# Mutating an antibody Fv against a Paenibacillus WYL domain-containing protein

The target, a WYL domain-containing protein from Paenibacillus: MIQNYIGRTVQIIYNDRNRKISIRTIEVRAVRDSKVKAFCLDANAPRTFNIEQIIDVELVKQRAG

The starting Fv, numbered sequentially along its heavy (H:) and light (L:) chains: VH: QVQLVQSGAEVKKPGASVKVSCKASGYTFDDPTINWVRQAPRQGLEWMGMINLFTNETRYAQKFKDRVTMTRDTSTSTVYMELSSLRSEDTAVYYCARDDWWDNGDLLSYWGQGTLVTVSS VL: DIVMTQTPLSLSVTPGQPASISCRSSESLVDDDGNNYLYWYLHKPGQPPQLLIYLASDRASGVPDRFSGSGSGTDFTLKISRVEAEDVGVYYCMQYIEQPITFGGGTKVEIK

The two are predicted to dock like this:
């Protein structure tokens, strides 16, 4: 559940409304009403994602010091 | 209720620095990102940058990158914006602002009261 | 940087009459899912800016339904169906499809 990653940085596999698959690196801010509000590192801006369009989620490991 | 309270007005000479504080209270959110926006006399609103209170990540508008530093004190839920090498053009009201995680709005939903910084010779 | 252009620069409105403010962006503000990252703020004298409309058309909490936003892509409009004395101030559009955040130049609304 993406809700378990609020406050974390994750990679998602996302299927947009045009059926195009992409990998997005996001900082999850809030989850509500089947939507995710996040800061998208690829866009360098906030984004809203539809939960039903998230195919997979993986926690991003911290970089070695 | 979320409140952002800023430090008081400042008068500075050209070449000096100013450090404006913004204390957040009454919130229970997961991503305390604070943005800074200023408004010079007879001008519009201008975004300066942002800082994340938990991660200490900062992002600055290119115009201010070499002169602005944003820092945090998590024990007091306070962020600071320091602008160095002040010029008369930096005379403005400086605002801190944050997002609303509860979907009562969206980006930059809560604003501090503003801090007037006057740079005069 | 994305340039935001507002028109008109000012409006003088009789109370109870409608007002319309245009905002145009130099680049599209729509993402791959059709969300428009366009926001409207009201800056009243002596107060901080107040969010009115987010994502082009959604009213922020506590904002009266006389305020409505519309548009997509690069052309956006804020409408006030019946202007009241409390609506006086400078209206700004803002984009956050990408950093840096940029604002329109503002539209001053006055009561005549």
């Amino acid at each position: 559940m993406i809700q378990n990653y609020i406050g974390r940085t994750v990679q998602i596999i996302y299927n947009d409304r045009n059926r195009k698959i992409s990998i997005r690196t996001i900082e999850v801010r809030a989850v509500r009403d089947s939507k995710v509000k996040a800061f998208c590192l690829d866009a360098n801006a906030p984004r809203t994602f539809n939960i039903e369009q998230i195919i997979d989620v993986e926690l991003v490991k911290q970089r070695a010091g | 209720q979320v409140q952002l309270v800023q430090s008081g007005a400042e008068v500075k000479k050209p070449g000096a620095s100013v450090k404006v504080s913004c204390k957040a209270s009454g919130y229970t959110f997961d991503d305390p990102t604070i943005n800074w926006v200023r408004q010079a006399p007879r001008q519009g609103l201008e975004w300066m940058g942002m800082i994340n209170l938990f991660t200490n990540e900062t992002r600055y508008a290119q115009k201010f990158k070499d002169r602005v530093t944003m820092t945090r004190d998590t024990s007091t839920s306070t962020v600071y914006m320091e602008l160095s090498s002040l010029r008369s053009e930096d005379t403005a009201v400086y605002y801190c602002a944050r997002d609303d995680w509860w979907d009562n709005g969206d980006l930059l939903s809560y604003w501090g009261q503003g801090t007037l910084v006057t740079v005069s010779s | 940087d994305i340039v935001m252009t507002q028109t008109p620069l000012s409006l003088s409105v009789t109370p109870g009459q409608p007002a319309s403010i245009s905002c145009r962006s130099s680049e599209s503000l729509v993402d791959d899912d059709g969300n428009n990252y366009l926001y409207w703020y009201l800056h009243k004298p002596g107060q901080p800016p107040q969010l009115l409309i987010y994502l082009a058309s959604d009213r922020a909490s506590g904002v009266p339904d006389r305020f409505s936003g519309s548009g997509s892509g690069t052309d956006f409009t804020l409408k006030i169906s019946r202007v009241e004395a409390e609506d006086v101030g400078v209206y700004y559009c803002m984009q956050y499809i990408e950093q840096p955040i940029t604002f329109g130049g503002g539209t001053k609304v006055e009561i005549k």

All structures and binding effects here are computed rather than measured, and would need confirming at the bench.

## Step 1: L:Y96→F

The predicted effect of L:Y96→F on binding is favorable. Either ring at this CDR-L3 position rests against target A45 and P46, so the hydroxyl may be a liability on that nonpolar patch. Target R32 also gains hydrogen bonds with L:Y54 and the backbones of H:W101 and H:G105, which could contribute. This variant becomes the template, the best design so far and the base for further mutations.

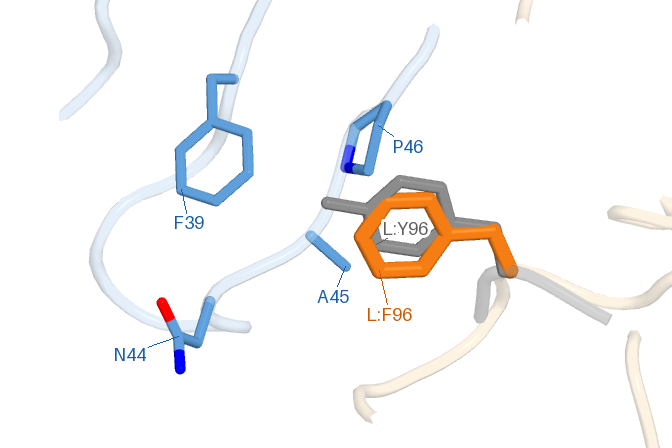
L:Y96→F, with the old side chain in gray, the new one in orange, and target F39, N44, A45 and P46 in blue. Only one of the repeated predictions is pictured each time, with dashes for its possible hydrogen bonds; the text follows the consensus of the predictions, so the two can differ.

## Step 2: H:P32→S

Given H:P32→S, the template is expected to bind far worse. This CDR-H1 proline has no lasting contact with the target, yet the serine variant cannot be placed reliably. Contacts don't explain the loss, though proline's rigidity may shape the loop. Proline stays.

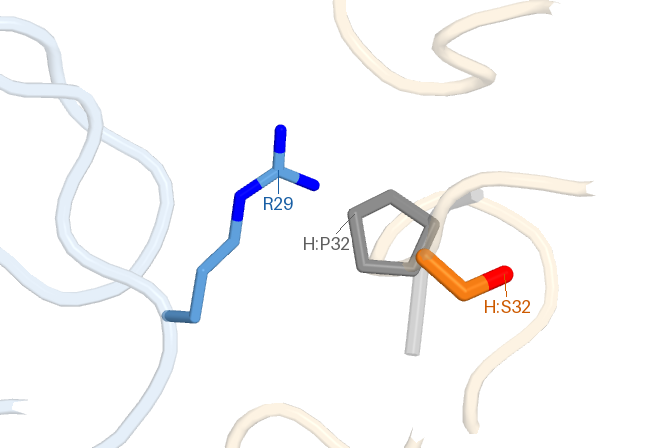
H:P32→S overlaid on the template's pose, with target R29.

## Step 3: L:D32→L

The binder carrying L:D32→L falls far short of the template in predicted binding. In CDR-L1, the aspartate forms a salt bridge with target R24 and a backbone hydrogen bond to R17, while lying against the like-charged D16. With leucine, no dependable binding mode emerges. The salt bridge probably outweighs any repulsion, and aspartate stays.

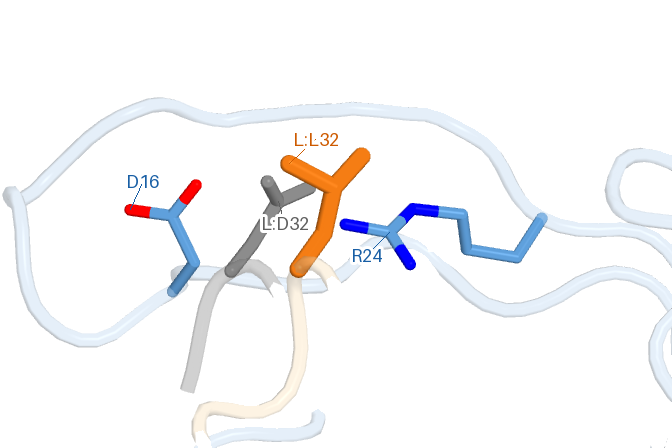
L:D32→L overlaid on the template's pose, with target D16 and R24.

## Step 4: L:F96→I

For L:F96→I, computed affinity declines sharply. Phenylalanine covers target A45 and P46, whereas isoleucine leaves the complex uncertain. A branched aliphatic side chain seems a poor substitute for a flat ring against proline, so L:F96 remains.

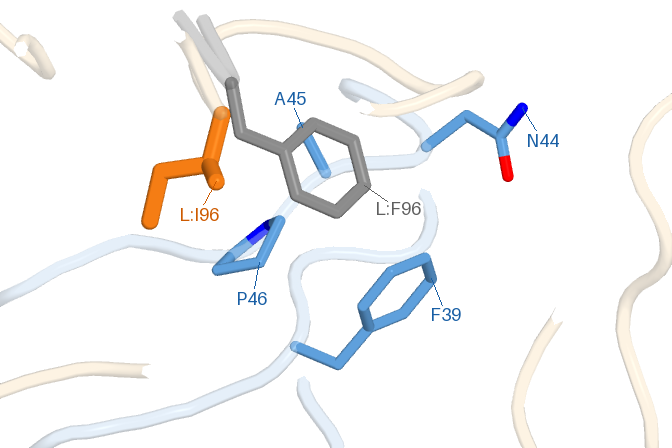
L:F96→I with target F39, N44, A45 and P46.

## Step 5: L:Q99→D

The modelled effect of L:Q99→D is beneficial, and it joins the template. Both residues hydrogen-bond to target N44 from CDR-L3, so the contacts alone don't explain the gain. A shorter, charged side chain may hold that bond more firmly.

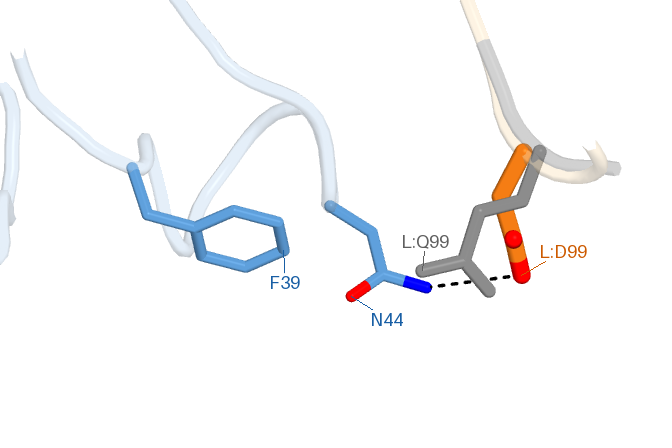
L:Q99→D with target F39 and N44.

## Step 6: L:D99→T

With L:D99→T, the Fv is predicted to bind much worse. Threonine bonds to the backbone of target N44, apparently a poor replacement for aspartate's bond to that residue. New packing between H:M50 and target F39 doesn't compensate, and L:D99 is kept.

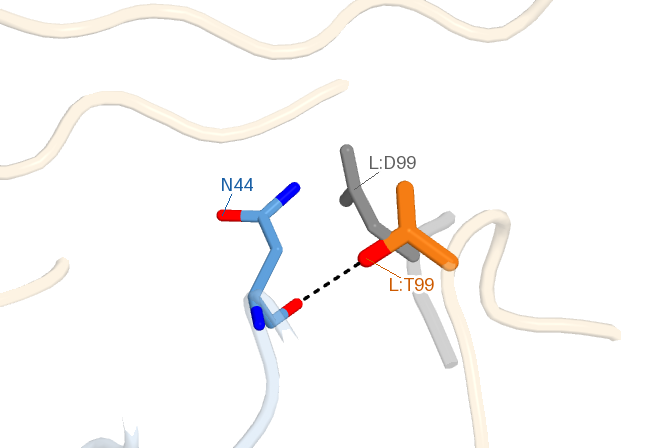
L:D99→T with target N44.

## Step 7: H:D103→L

The H:D103→L variant roughly matches the template in modelled binding. Both residues only graze target R32 from CDR-H3, suggesting that the negative charge adds little despite the nearby arginine. The template is unchanged.

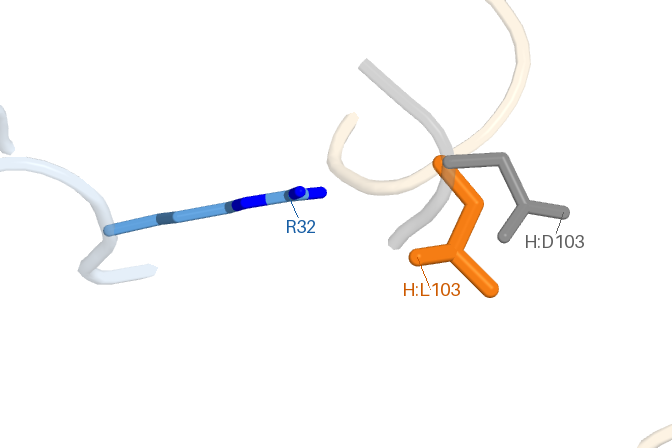
H:D103→L with target R32.

## Step 8: L:I97→Y

With L:I97→Y, predicted affinity improves, and the tyrosine is carried forward. Old and new residues both lie against target R47 and hydrogen-bond to it through the CDR-L3 backbone. An aromatic face may suit arginine's flat, positively charged group better than isoleucine does.

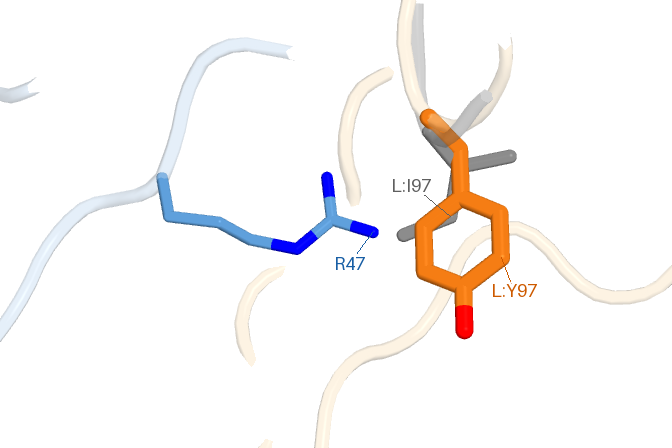
L:I97→Y with target R47.

## Step 9: L:F96→H

The computed effect of L:F96→H is strongly detrimental. Histidine still meets target P46 but loses A45. Taken with tyrosine and isoleucine, this smaller, more polar ring suggests that the patch prefers a side chain both aromatic and nonpolar. Phenylalanine stays.

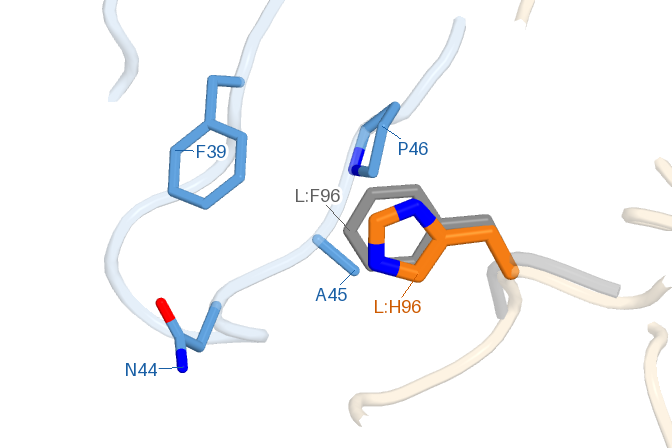
L:F96→H with target F39, N44, A45 and P46.

## Step 10: H:D103→S

Given H:D103→S, the Fv is expected to bind about as well as before. In the current template this position hydrogen-bonds to target R32 through its backbone, and serine does likewise. A minor role for the side chain would fit the leucine result too. Aspartate is retained.

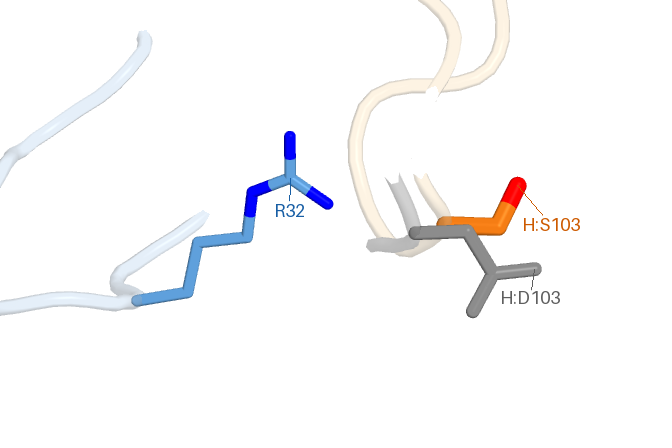
H:D103→S with target R32.

## Step 11: L:D33→R

Carrying L:D33→R, the binder is predicted to badly underperform the template. This CDR-L1 aspartate sits against target Y14 and hydrogen-bonds to Y14, Q53 and the R17 backbone. The arginine variant has no reliable placement, plausibly because a long cation fits poorly in this arginine-rich area. The mutation is dropped.

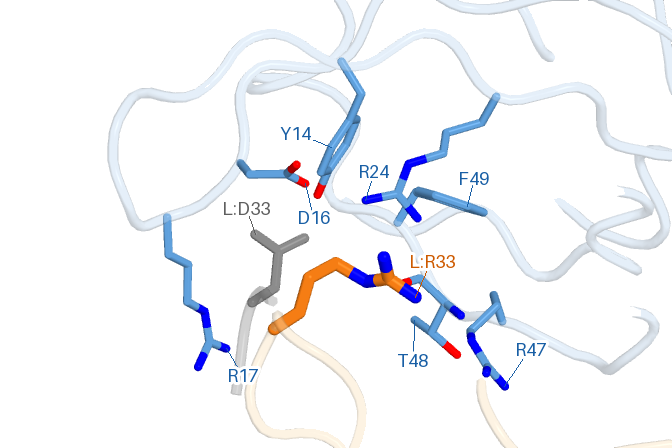
L:D33→R with target Y14, D16, R17, R24, R47, T48 and F49.

## Step 12: H:W102→Y

For H:W102→Y, computed affinity shows no real departure from the template. Either CDR-H3 ring leans on target A30, so the smaller aromatic appears sufficient. Tryptophan remains in place.

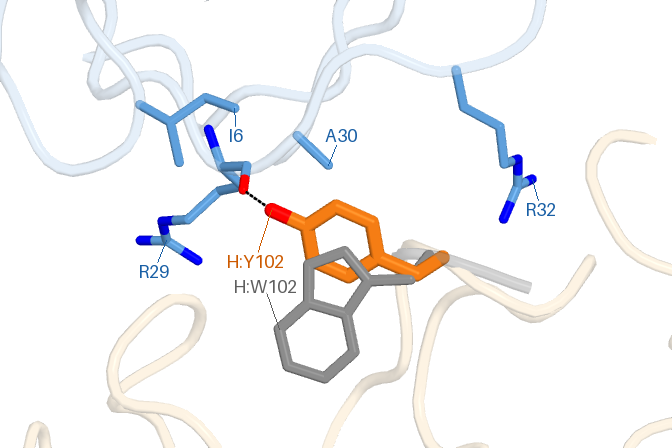
H:W102→Y with target I6, R29, A30 and R32.

## Step 13: L:D31→T

The predicted effect of L:D31→T is a large loss in binding. Aspartate only brushes target R47 and T48. Threonine packs against R47, but L:D33 loses its hydrogen bond to target Q53. The aspartate, which stays, may help organize CDR-L1 or complement the local positive charge.

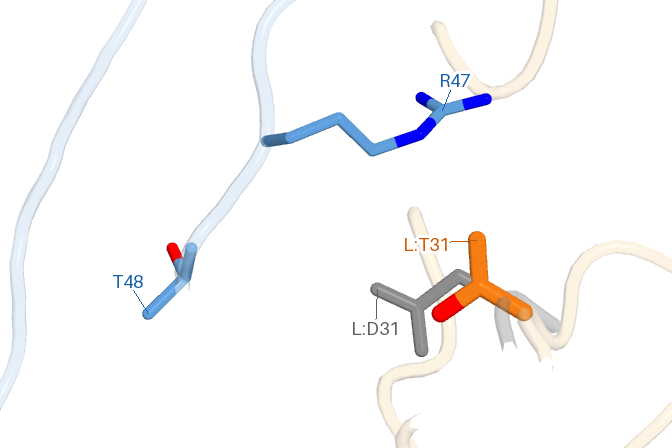
L:D31→T with target R47 and T48.

## Step 14: H:T33→Y

If the template takes H:T33→Y, it is expected to bind much the same. Threonine scarcely reaches target R29 from CDR-H1, while tyrosine contacts R29 and F39 and hydrogen-bonds to E27. H:M50 also meets target F39. Why these extra contacts bring no benefit is unclear, and the mutation isn't adopted.

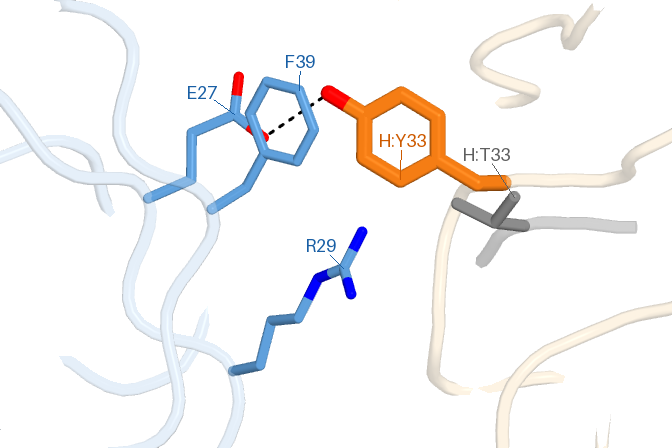
H:T33→Y with target E27, R29 and F39.

## Step 15: L:Y37→R

The L:Y37→R variant trails far behind the template in computed binding. This CDR-L1 tyrosine lies along target R47 and hydrogen-bonds to the T48 backbone. Arginine yields no trustworthy complex, perhaps because it removes the ring and puts a like charge beside R47. Tyrosine is kept.

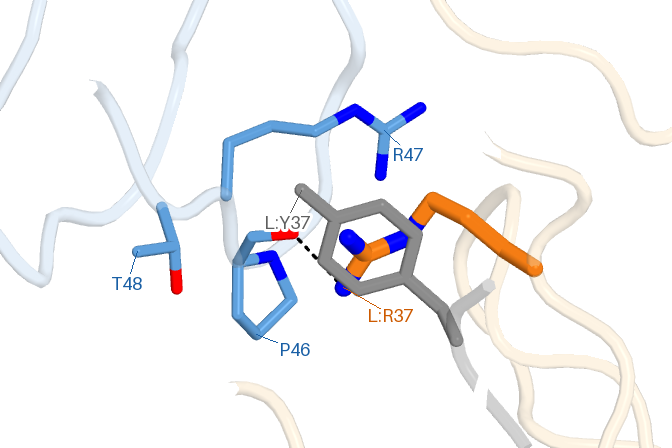
L:Y37→R with target P46, R47 and T48.

## Step 16: H:D30→S

With H:D30→S, predicted affinity is essentially unchanged. Serine settles against target R29, which the CDR-H1 aspartate only skims, and H:W101 picks up contact with target P46. The charge here seems dispensable, but without a gain the template stands.

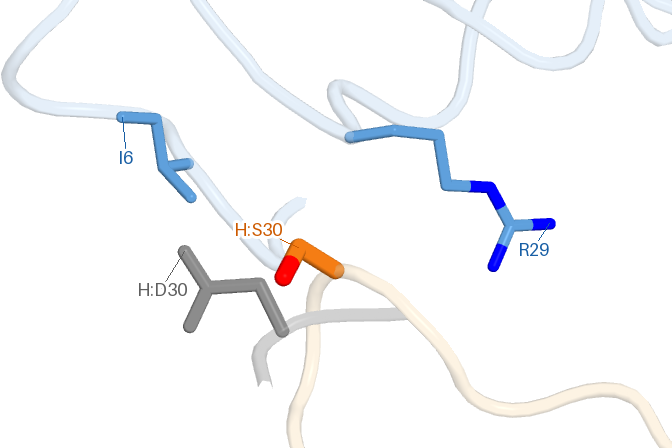
H:D30→S with target I6 and R29.

## The best design and what the target wants

The best design combines L:Y96→F, L:I97→Y and L:Q99→D, all in CDR-L3. Its interface is confidently modelled, and it is predicted to bind far better than the starting Fv.

Its sequence: VH: QVQLVQSGAEVKKPGASVKVSCKASGYTFDDPTINWVRQAPRQGLEWMGMINLFTNETRYAQKFKDRVTMTRDTSTSTVYMELSSLRSEDTAVYYCARDDWWDNGDLLSYWGQGTLVTVSS VL: DIVMTQTPLSLSVTPGQPASISCRSSESLVDDDGNNYLYWYLHKPGQPPQLLIYLASDRASGVPDRFSGSGSGTDFTLKISRVEAEDVGVYYCMQFYEDPITFGGGTKVEIK

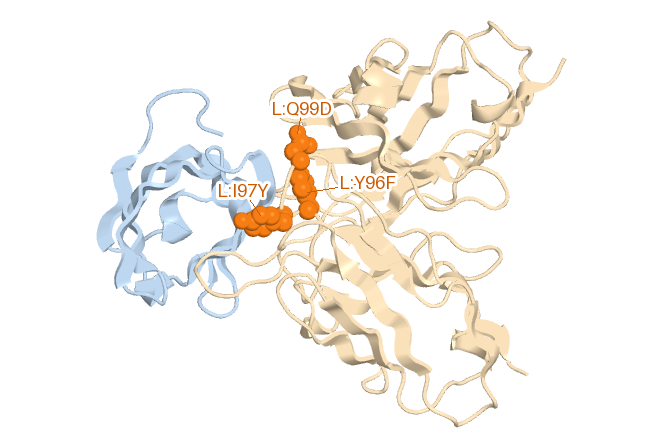
The final complex, with the target in pale blue, the binder in pale orange and the side chains that differ from the start as orange spheres.

In CDR-L3, the predictions favor a nonpolar aromatic at L:96 against target A45 and P46, tyrosine at L:97 against R47, and aspartate at L:99 for N44. In CDR-L1, they favor keeping L:Y37 on target R47 and T48, along with three aspartates: L:D31 near R47, L:D32 paired with R24, and L:D33 bonded to Y14, R17 and Q53.

On the heavy chain, they favor proline at H:32 and tolerate the substitutions tried at H:30, H:33, H:102 and H:103. The final model also has salt bridges from H:D31 to target R29 and from H:D106 to target K37, plus packing by H:W101 and H:L107, although no step tests those positions.

The predictions argue against removing the CDR-L1 acids, putting arginine at L:33 or L:37, using isoleucine or histidine at L:96, or placing threonine at L:99. They also caution against assuming that a residue with little target contact is free to change.